# Nanobody variants against transcription factor E

## The target surface

The nanobody covered a modelled surface of β-strands, together with neighbouring loops and the edge of a helix, on the HTH TFE/IIEalpha-type domain of transcription factor E from Ignicoccus hospitalis. The strands exposed tyrosines and isoleucines, while the loops carried acidic and other polar side chains. All structures and binding outcomes described here were predicted by computation, and none was measured.

Target sequence: PLEELLEFVRSVAGEDGVRVFKELMRYEDISEEQLTETLGMKPNDVRRALYKLERYGLVRNYKIRNENDGTYIYYWYVDRETLN

Starting nanobody: QLQLVESGGGLVQPGGSLRLSCEASGFTFSVRISAWYRQAPGKQRELVAFIDRNGYTDYADSVKGRFTISRDNAKNTVYLQMNSLRPEDTAIYYCAKFVLTGGGRAEQYWGKGTPVTVSS

The predicted pose of the binder on its target:
Amino acid sequence: PLEELLEFVRSVAGEDGVRVFKELMRYEDISEEQLTETLGMKPNDVRRALYKLERYGLVRNYKIRNENDGTYIYYWYVDRETLN
Amino acid sequence: QLQLVESGGGLVQPGGSLRLSCEASGFTFSVRISAWYRQAPGKQRELVAFIDRNGYTDYADSVKGRFTISRDNAKNTVYLQMNSLRPEDTAIYYCAKFVLTGGGRAEQYWGKGTPVTVSS
Repeated sequence: PLEELLEFVRSVAGEDGVRVFKELMRYEDISEEQLTETLGMKPNDVRRALYKLERYGLVRNYKIRNENDGTYIYYWYVDRETLN
Repeated sequence: QLQLVESGGGLVQPGGSLRLSCEASGFTFSVRISAWYRQAPGKQRELVAFIDRNGYTDYADSVKGRFTISRDNAKNTVYLQMNSLRPEDTAIYYCAKFVLTGGGRAEQYWGKGTPVTVSS
């Protein structure tokens, strides 16, 4: 159940990870920029937490490319298979 | 069959306006991102604007304040309102949609494009 899941999230990604994971659960997916704005965290802290969560299979991403400048826009979501 | 059909392009004088439409059909999964790209002669295709499933929108710097992306889910249609058009906006405009398939893989679908020419 949720309490045990969040304890695991805290153990692998800290309080930042818990904040990020809980916000992600509110969406089917969300852009990294919007997630950062909603949380009011520093972008690097959000990104670090996302990568820790991804390492443990808790979240996944996809991206779209802006060919004009070669940058990517990342979208993140909770990996439903891991939760089951 | 999955189709994206753009319309609304044409010839317009500088300072003018056009409204592009992208009608989608055949999509059975919810679309995650709807986007407009453009490609001018001799240049790479570039992202102009997008709207995601949550209603968040963003724009290329070159069009901010002049272009507005919007959608009508009842009509499965996404729009690009282009105001204060400039010659450098001349391009073929493409509608694109990003769908998240099983396994978390994003799939990209494109329309045929609608040409826009801004010229006196």

Residues are numbered sequentially along each chain, without an antibody numbering scheme. Each step made one or more substitutions in the template, the best design up to that point, and was ranked against it.

## Contacts with the strands and the acidic loop

The first step, A106V, enlarged a CDR3 alanine that rested against target Tyr62. The variant ranked worse and could not be placed on the target with confidence, leaving no contacts to explain the result.

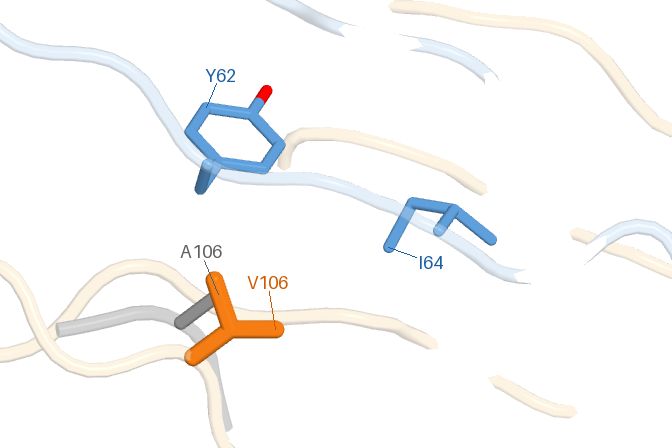
A106V beside target Tyr62 and Ile64, with the old side chain in gray, the new one in orange and target residues in blue. In every panel, a dashed line is a polar contact in that particular model; the discussion ignores those that don't recur across predictions.

In CDR2, R53Y replaced an arginine that formed a salt bridge with target Glu28. Predicted affinity decreased, and no reliable binding geometry emerged. A bulky, uncharged ring may have been a poor match for this acidic loop.

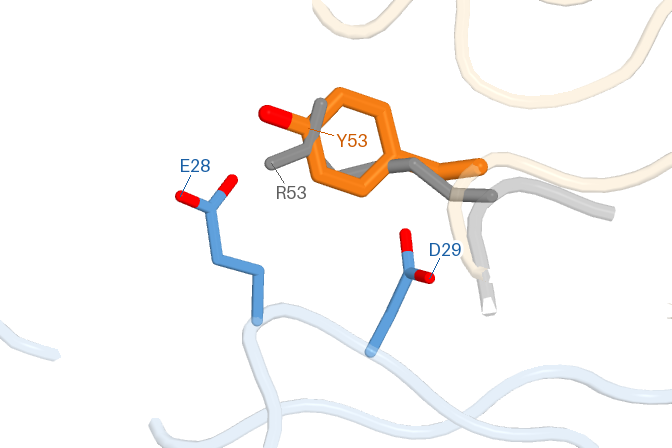
R53Y with target Glu28 and Asp29.

I33M altered a CDR1 residue that lay against target Ile64 and Tyr75. This variant was predicted to bind more weakly. Its placement was uncertain, but the compact, branched isoleucine plausibly fitted the strands better than a longer, flexible methionine.

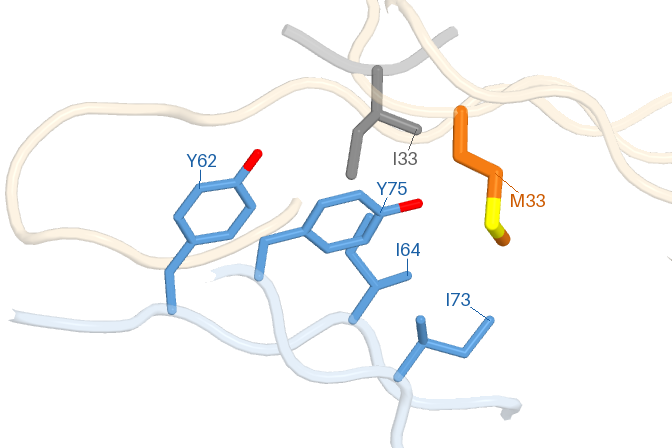
I33M among target Tyr62, Ile64, Ile73 and Tyr75.

The next step, D58F, exchanged a CDR2 aspartate that sat near the likewise negative target Glu33. The result was a large predicted gain, and the variant became the template. Phe58 lay against target Asn66 and Ile73, and the backbone of framework Leu47 gained a hydrogen bond to target Glu67. The substitution probably both relieved charge repulsion and buried nonpolar surface.

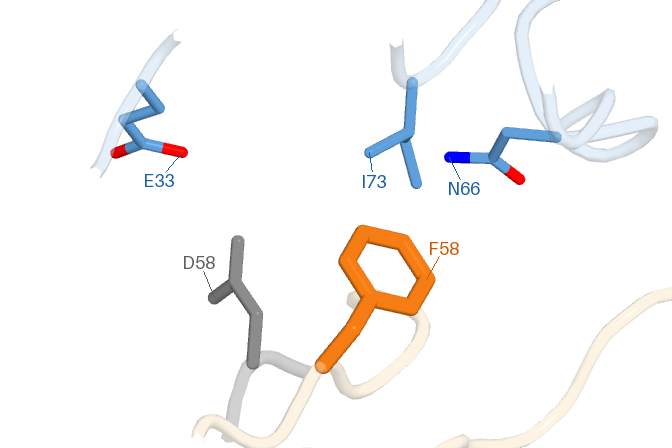
D58F with target Glu33, Asn66 and Ile73.

## CDR3 and the strand surface

G102R added a long, charged side chain at a CDR3 position with no consistent target contact. It underperformed in silico and was set aside. Arg102 only grazed target Glu81. Although the backbone of binder Gly104 gained a hydrogen bond to target Tyr77, binder Arg105 came near target Arg60, and binder Asn54 lost contact with target Tyr27. Repulsion between the arginines may have contributed.

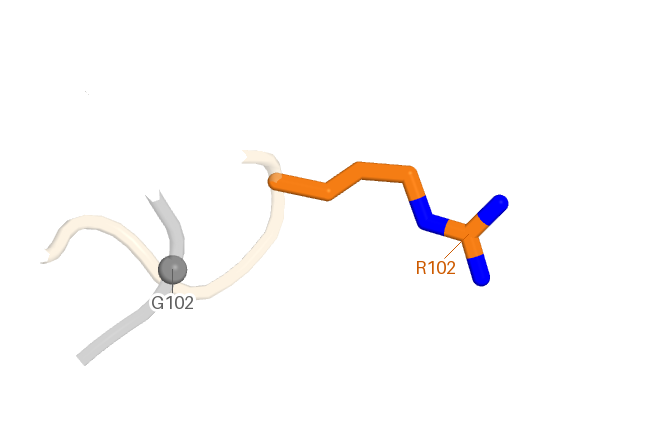
G102R, with no target residue near enough to be drawn.

With F98S, a CDR3 ring that lay on target Ile64 gave way to a small polar group. Predicted affinity decreased sharply. Ser98 scarcely reached Ile64, binder Phe50 parted from target Ile64 and Tyr75, and target Glu67 traded its bond to binder Leu47 for contacts with framework Tyr37 and Arg45. Shortening this side chain apparently disturbed packing well beyond its own site.

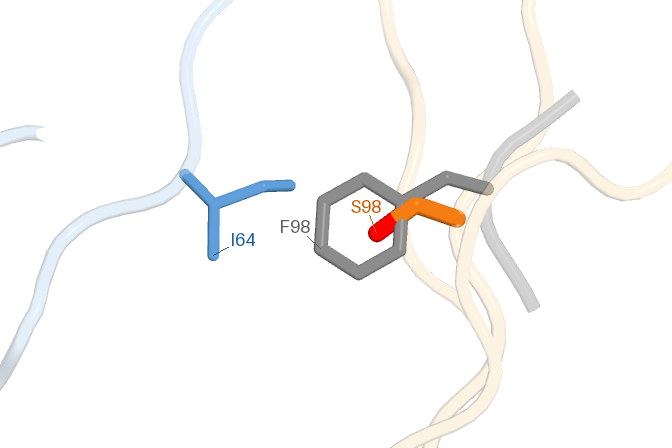
F98S beside target Ile64.

R53S/G102R/A106V changed the arginine paired with target Glu28, the glycine that lacked a steady partner and the alanine on target Tyr62. The combination ranked better, and all three substitutions entered the template. Ser53 hydrogen-bonded to target Asp29, Val106 spanned target Tyr62 and Tyr77, and Arg102 again merely brushed target Glu81. Binder Arg32 engaged the acidic loop more fully, while binder Phe98 took over from Leu100 against target Tyr62.

G102R and A106V had each ranked worse alone, so their effects seemed to depend on the surrounding sequence. R53S was never tried alone, and no single substitution could be credited.

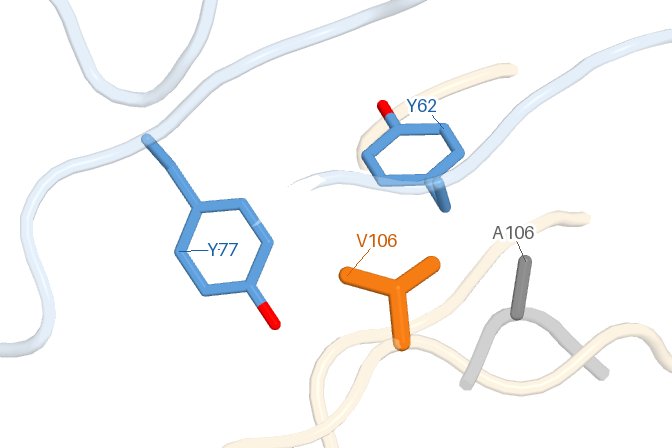
A106V from the combined step, with target Tyr62 and Tyr77.

V106N then put an amide in place of the valine touching target Tyr62 and Tyr77. A predicted loss followed. Asn106 kept only the Tyr62 contact, and the contacts just acquired by binder Arg32 and Phe98 disappeared, although binder Arg102 formed a salt bridge with target Glu81. In this template, a nonpolar branch probably suited the two rings better than a polar group of similar size.

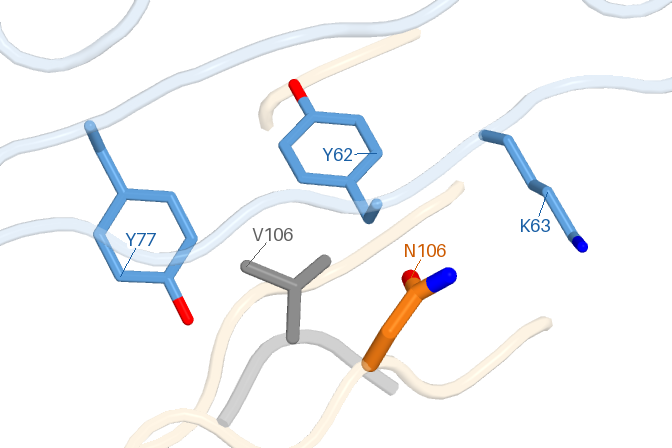
V106N with target Tyr62, Lys63 and Tyr77.

## The central strands and the adjacent helix

F50W/D52I/G104Y involved both CDR2 and CDR3. Phe50 had covered target Ile64, Ile73 and Tyr75, Asp52 had hydrogen-bonded to target Gln34 and Tyr75, and the Gly104 backbone had bonded to target Tyr77. The variant ranked far worse, and no dependable complex was obtained. Crowding by the larger rings and loss of the aspartate's hydrogen bonds were possible causes that could not be separated.

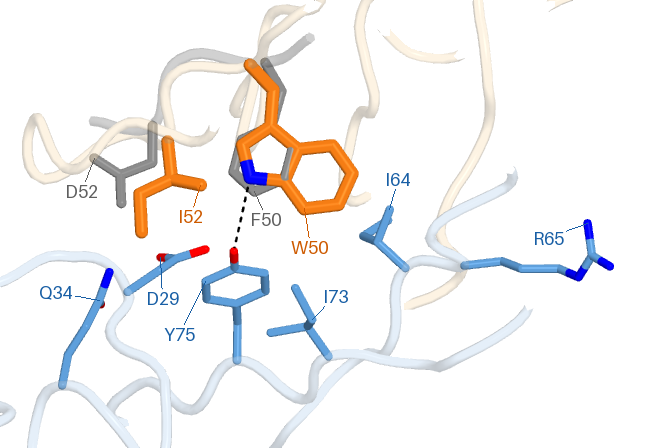
F50W/D52I with target Asp29, Gln34, Ile64, Arg65, Ile73 and Tyr75.

F98E introduced a charge where the phenylalanine now contacted target Tyr62 and Ile64. Predicted affinity was essentially unchanged, and Phe98 was retained. Glu98 still leaned on Tyr62. Set against the serine result, this suggested that reach mattered more than aromaticity, although the two were tested in different templates.

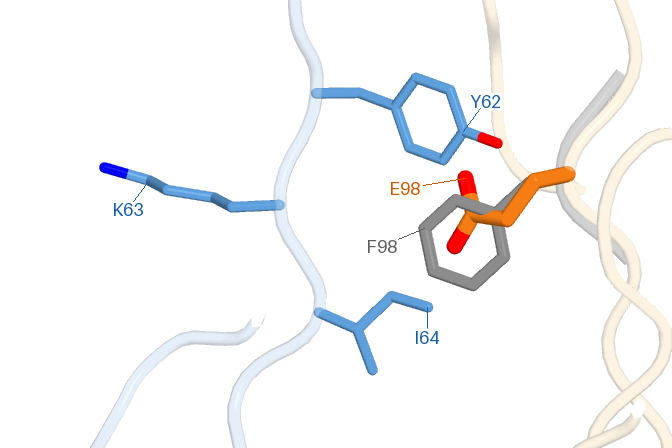
F98E with target Tyr62, Lys63 and Ile64.

F58D restored the starting aspartate in place of the ring lying on target Ile73. The variant was predicted to bind more weakly. Asp58 made only marginal contact with Ile73, and binder Leu47 lost its hydrogen bond to target Glu67, settling against target Asn66. Both directions of the exchange thus pointed to a preference for a nonpolar ring over an acid.

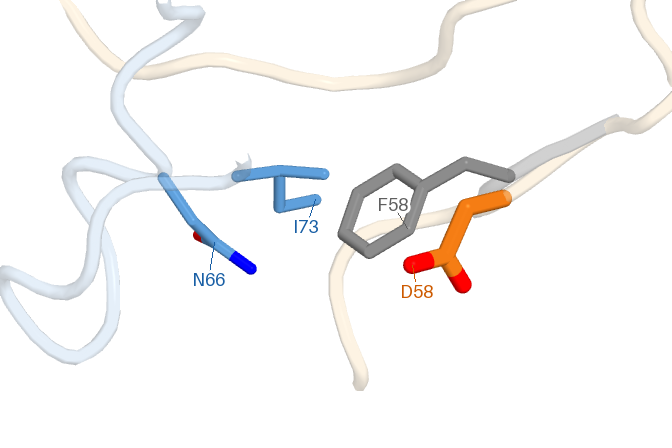
F58D beside target Asn66 and Ile73.

Y56T shortened a CDR2 residue that rested on Gln34 in the target helix. The variant ranked about level with the template, which was kept. Thr56 hardly reached Gln34, implying that this peripheral contact contributed little.

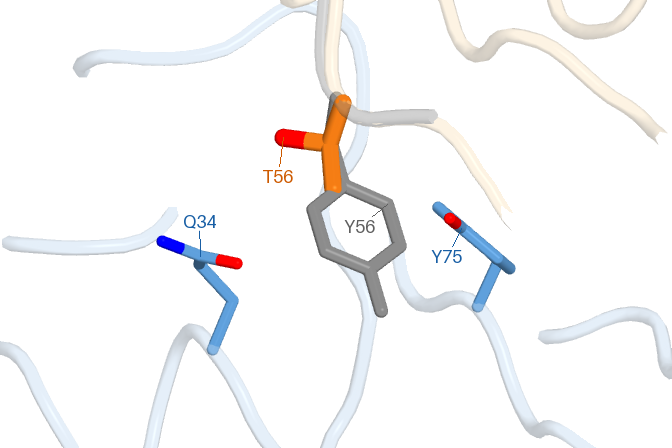
Y56T with target Gln34 and Tyr75.

## CDR1, the acidic loop and the nearby tyrosines

S30G/S53R/F98S replaced a CDR1 serine without a stable contact, the serine bonded to target Asp29 and the ring on target Tyr62 and Ile64. The predicted loss was large. Gly30 found no regular partner, Arg53 recovered its salt bridge with target Glu28, and Ser98 only skimmed Ile64. Binder Ile33 also left target Tyr62, and binder Arg32 lost part of its hold on the acidic loop. The result was consistent with that of F98S alone, though the other substitutions may have contributed.

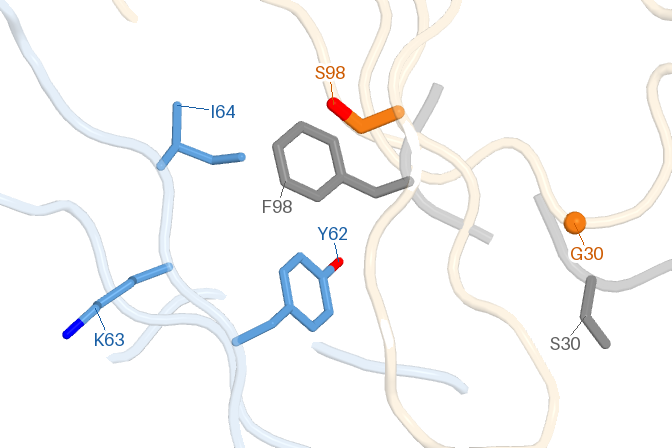
S30G/F98S with target Tyr62, Lys63 and Ile64.

R32F removed a CDR1 arginine that formed salt bridges with target Glu28 and Asp29 and a hydrogen bond to the Glu28 backbone. The variant slightly outperformed the template in silico and replaced it. Phe32 still lay against both acidic residues and also reached target Tyr62 and Tyr77, while binder Phe58 regained contact with target Asn66. Aromatic packing apparently compensated for the salt bridges, which often contribute little when exposed to water.

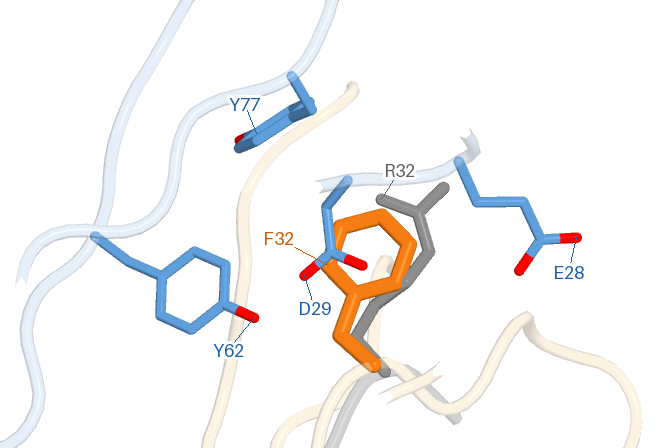
R32F with target Glu28, Asp29, Tyr62 and Tyr77.

S30G/D52N/V106A altered a serine now just in reach of target Glu28, the aspartate that lay against and hydrogen-bonded to target Tyr75, and the valine on target Tyr62 and Tyr77. Predicted affinity decreased greatly, and the modelled placement was unreliable. A weaker hydrogen bond from the neutral amide and reduced packing by alanine were plausible causes, but neither was isolated.

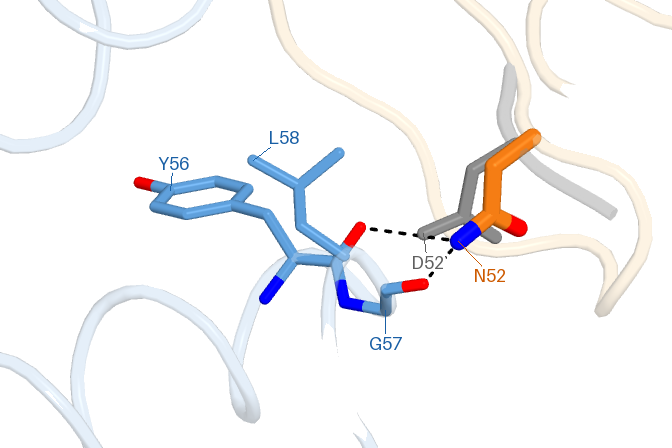
D52N, with the old binder laid onto the new pose and target Tyr56, Gly57 and Leu58 drawn.

## The interface as a whole

The best design carried R32F/R53S/D58F/G102R/A106V. It ranked far better than the starting nanobody, and its interface was predicted with confidence.

Its sequence was: QLQLVESGGGLVQPGGSLRLSCEASGFTFSVFISAWYRQAPGKQRELVAFIDSNGYTFYADSVKGRFTISRDNAKNTVYLQMNSLRPEDTAIYYCAKFVLTRGGRVEQYWGKGTPVTVSS

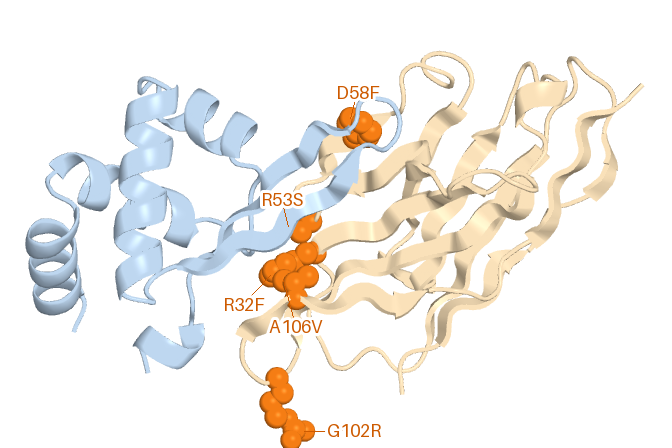
The whole final complex, with the target in pale blue, the binder in pale orange and side chains that differ from the start as orange spheres.

The predictions favored nonpolar coverage of the target's strands. Binder Ile33, Phe50, Phe58 and Phe98 together covered target Ile64, Ile73 and Tyr75, with phenylalanine at position 58 giving the clearest single gain. Position 98 appeared to need a side chain long enough to reach the strands, either phenylalanine or glutamate. Over target Tyr62 and Tyr77, an aromatic ring was slightly preferred at binder position 32, and valine was favored at 106, though only in the later sequence context.

The favored designs also kept polar contacts from binder Asp52 to target Tyr75, from binder Ser53 and Asn54 to target Asp29, and from the binder Gly104 backbone to target Tyr77, although their individual contributions were not established. Binder position 56 tolerated a smaller residue. The predictions argued against an aspartate at binder position 58, serine at 98, methionine at 33, tyrosine at 53 and asparagine at 106. They also suggested caution in replacing Asp52, since both combinations that did so ranked far worse.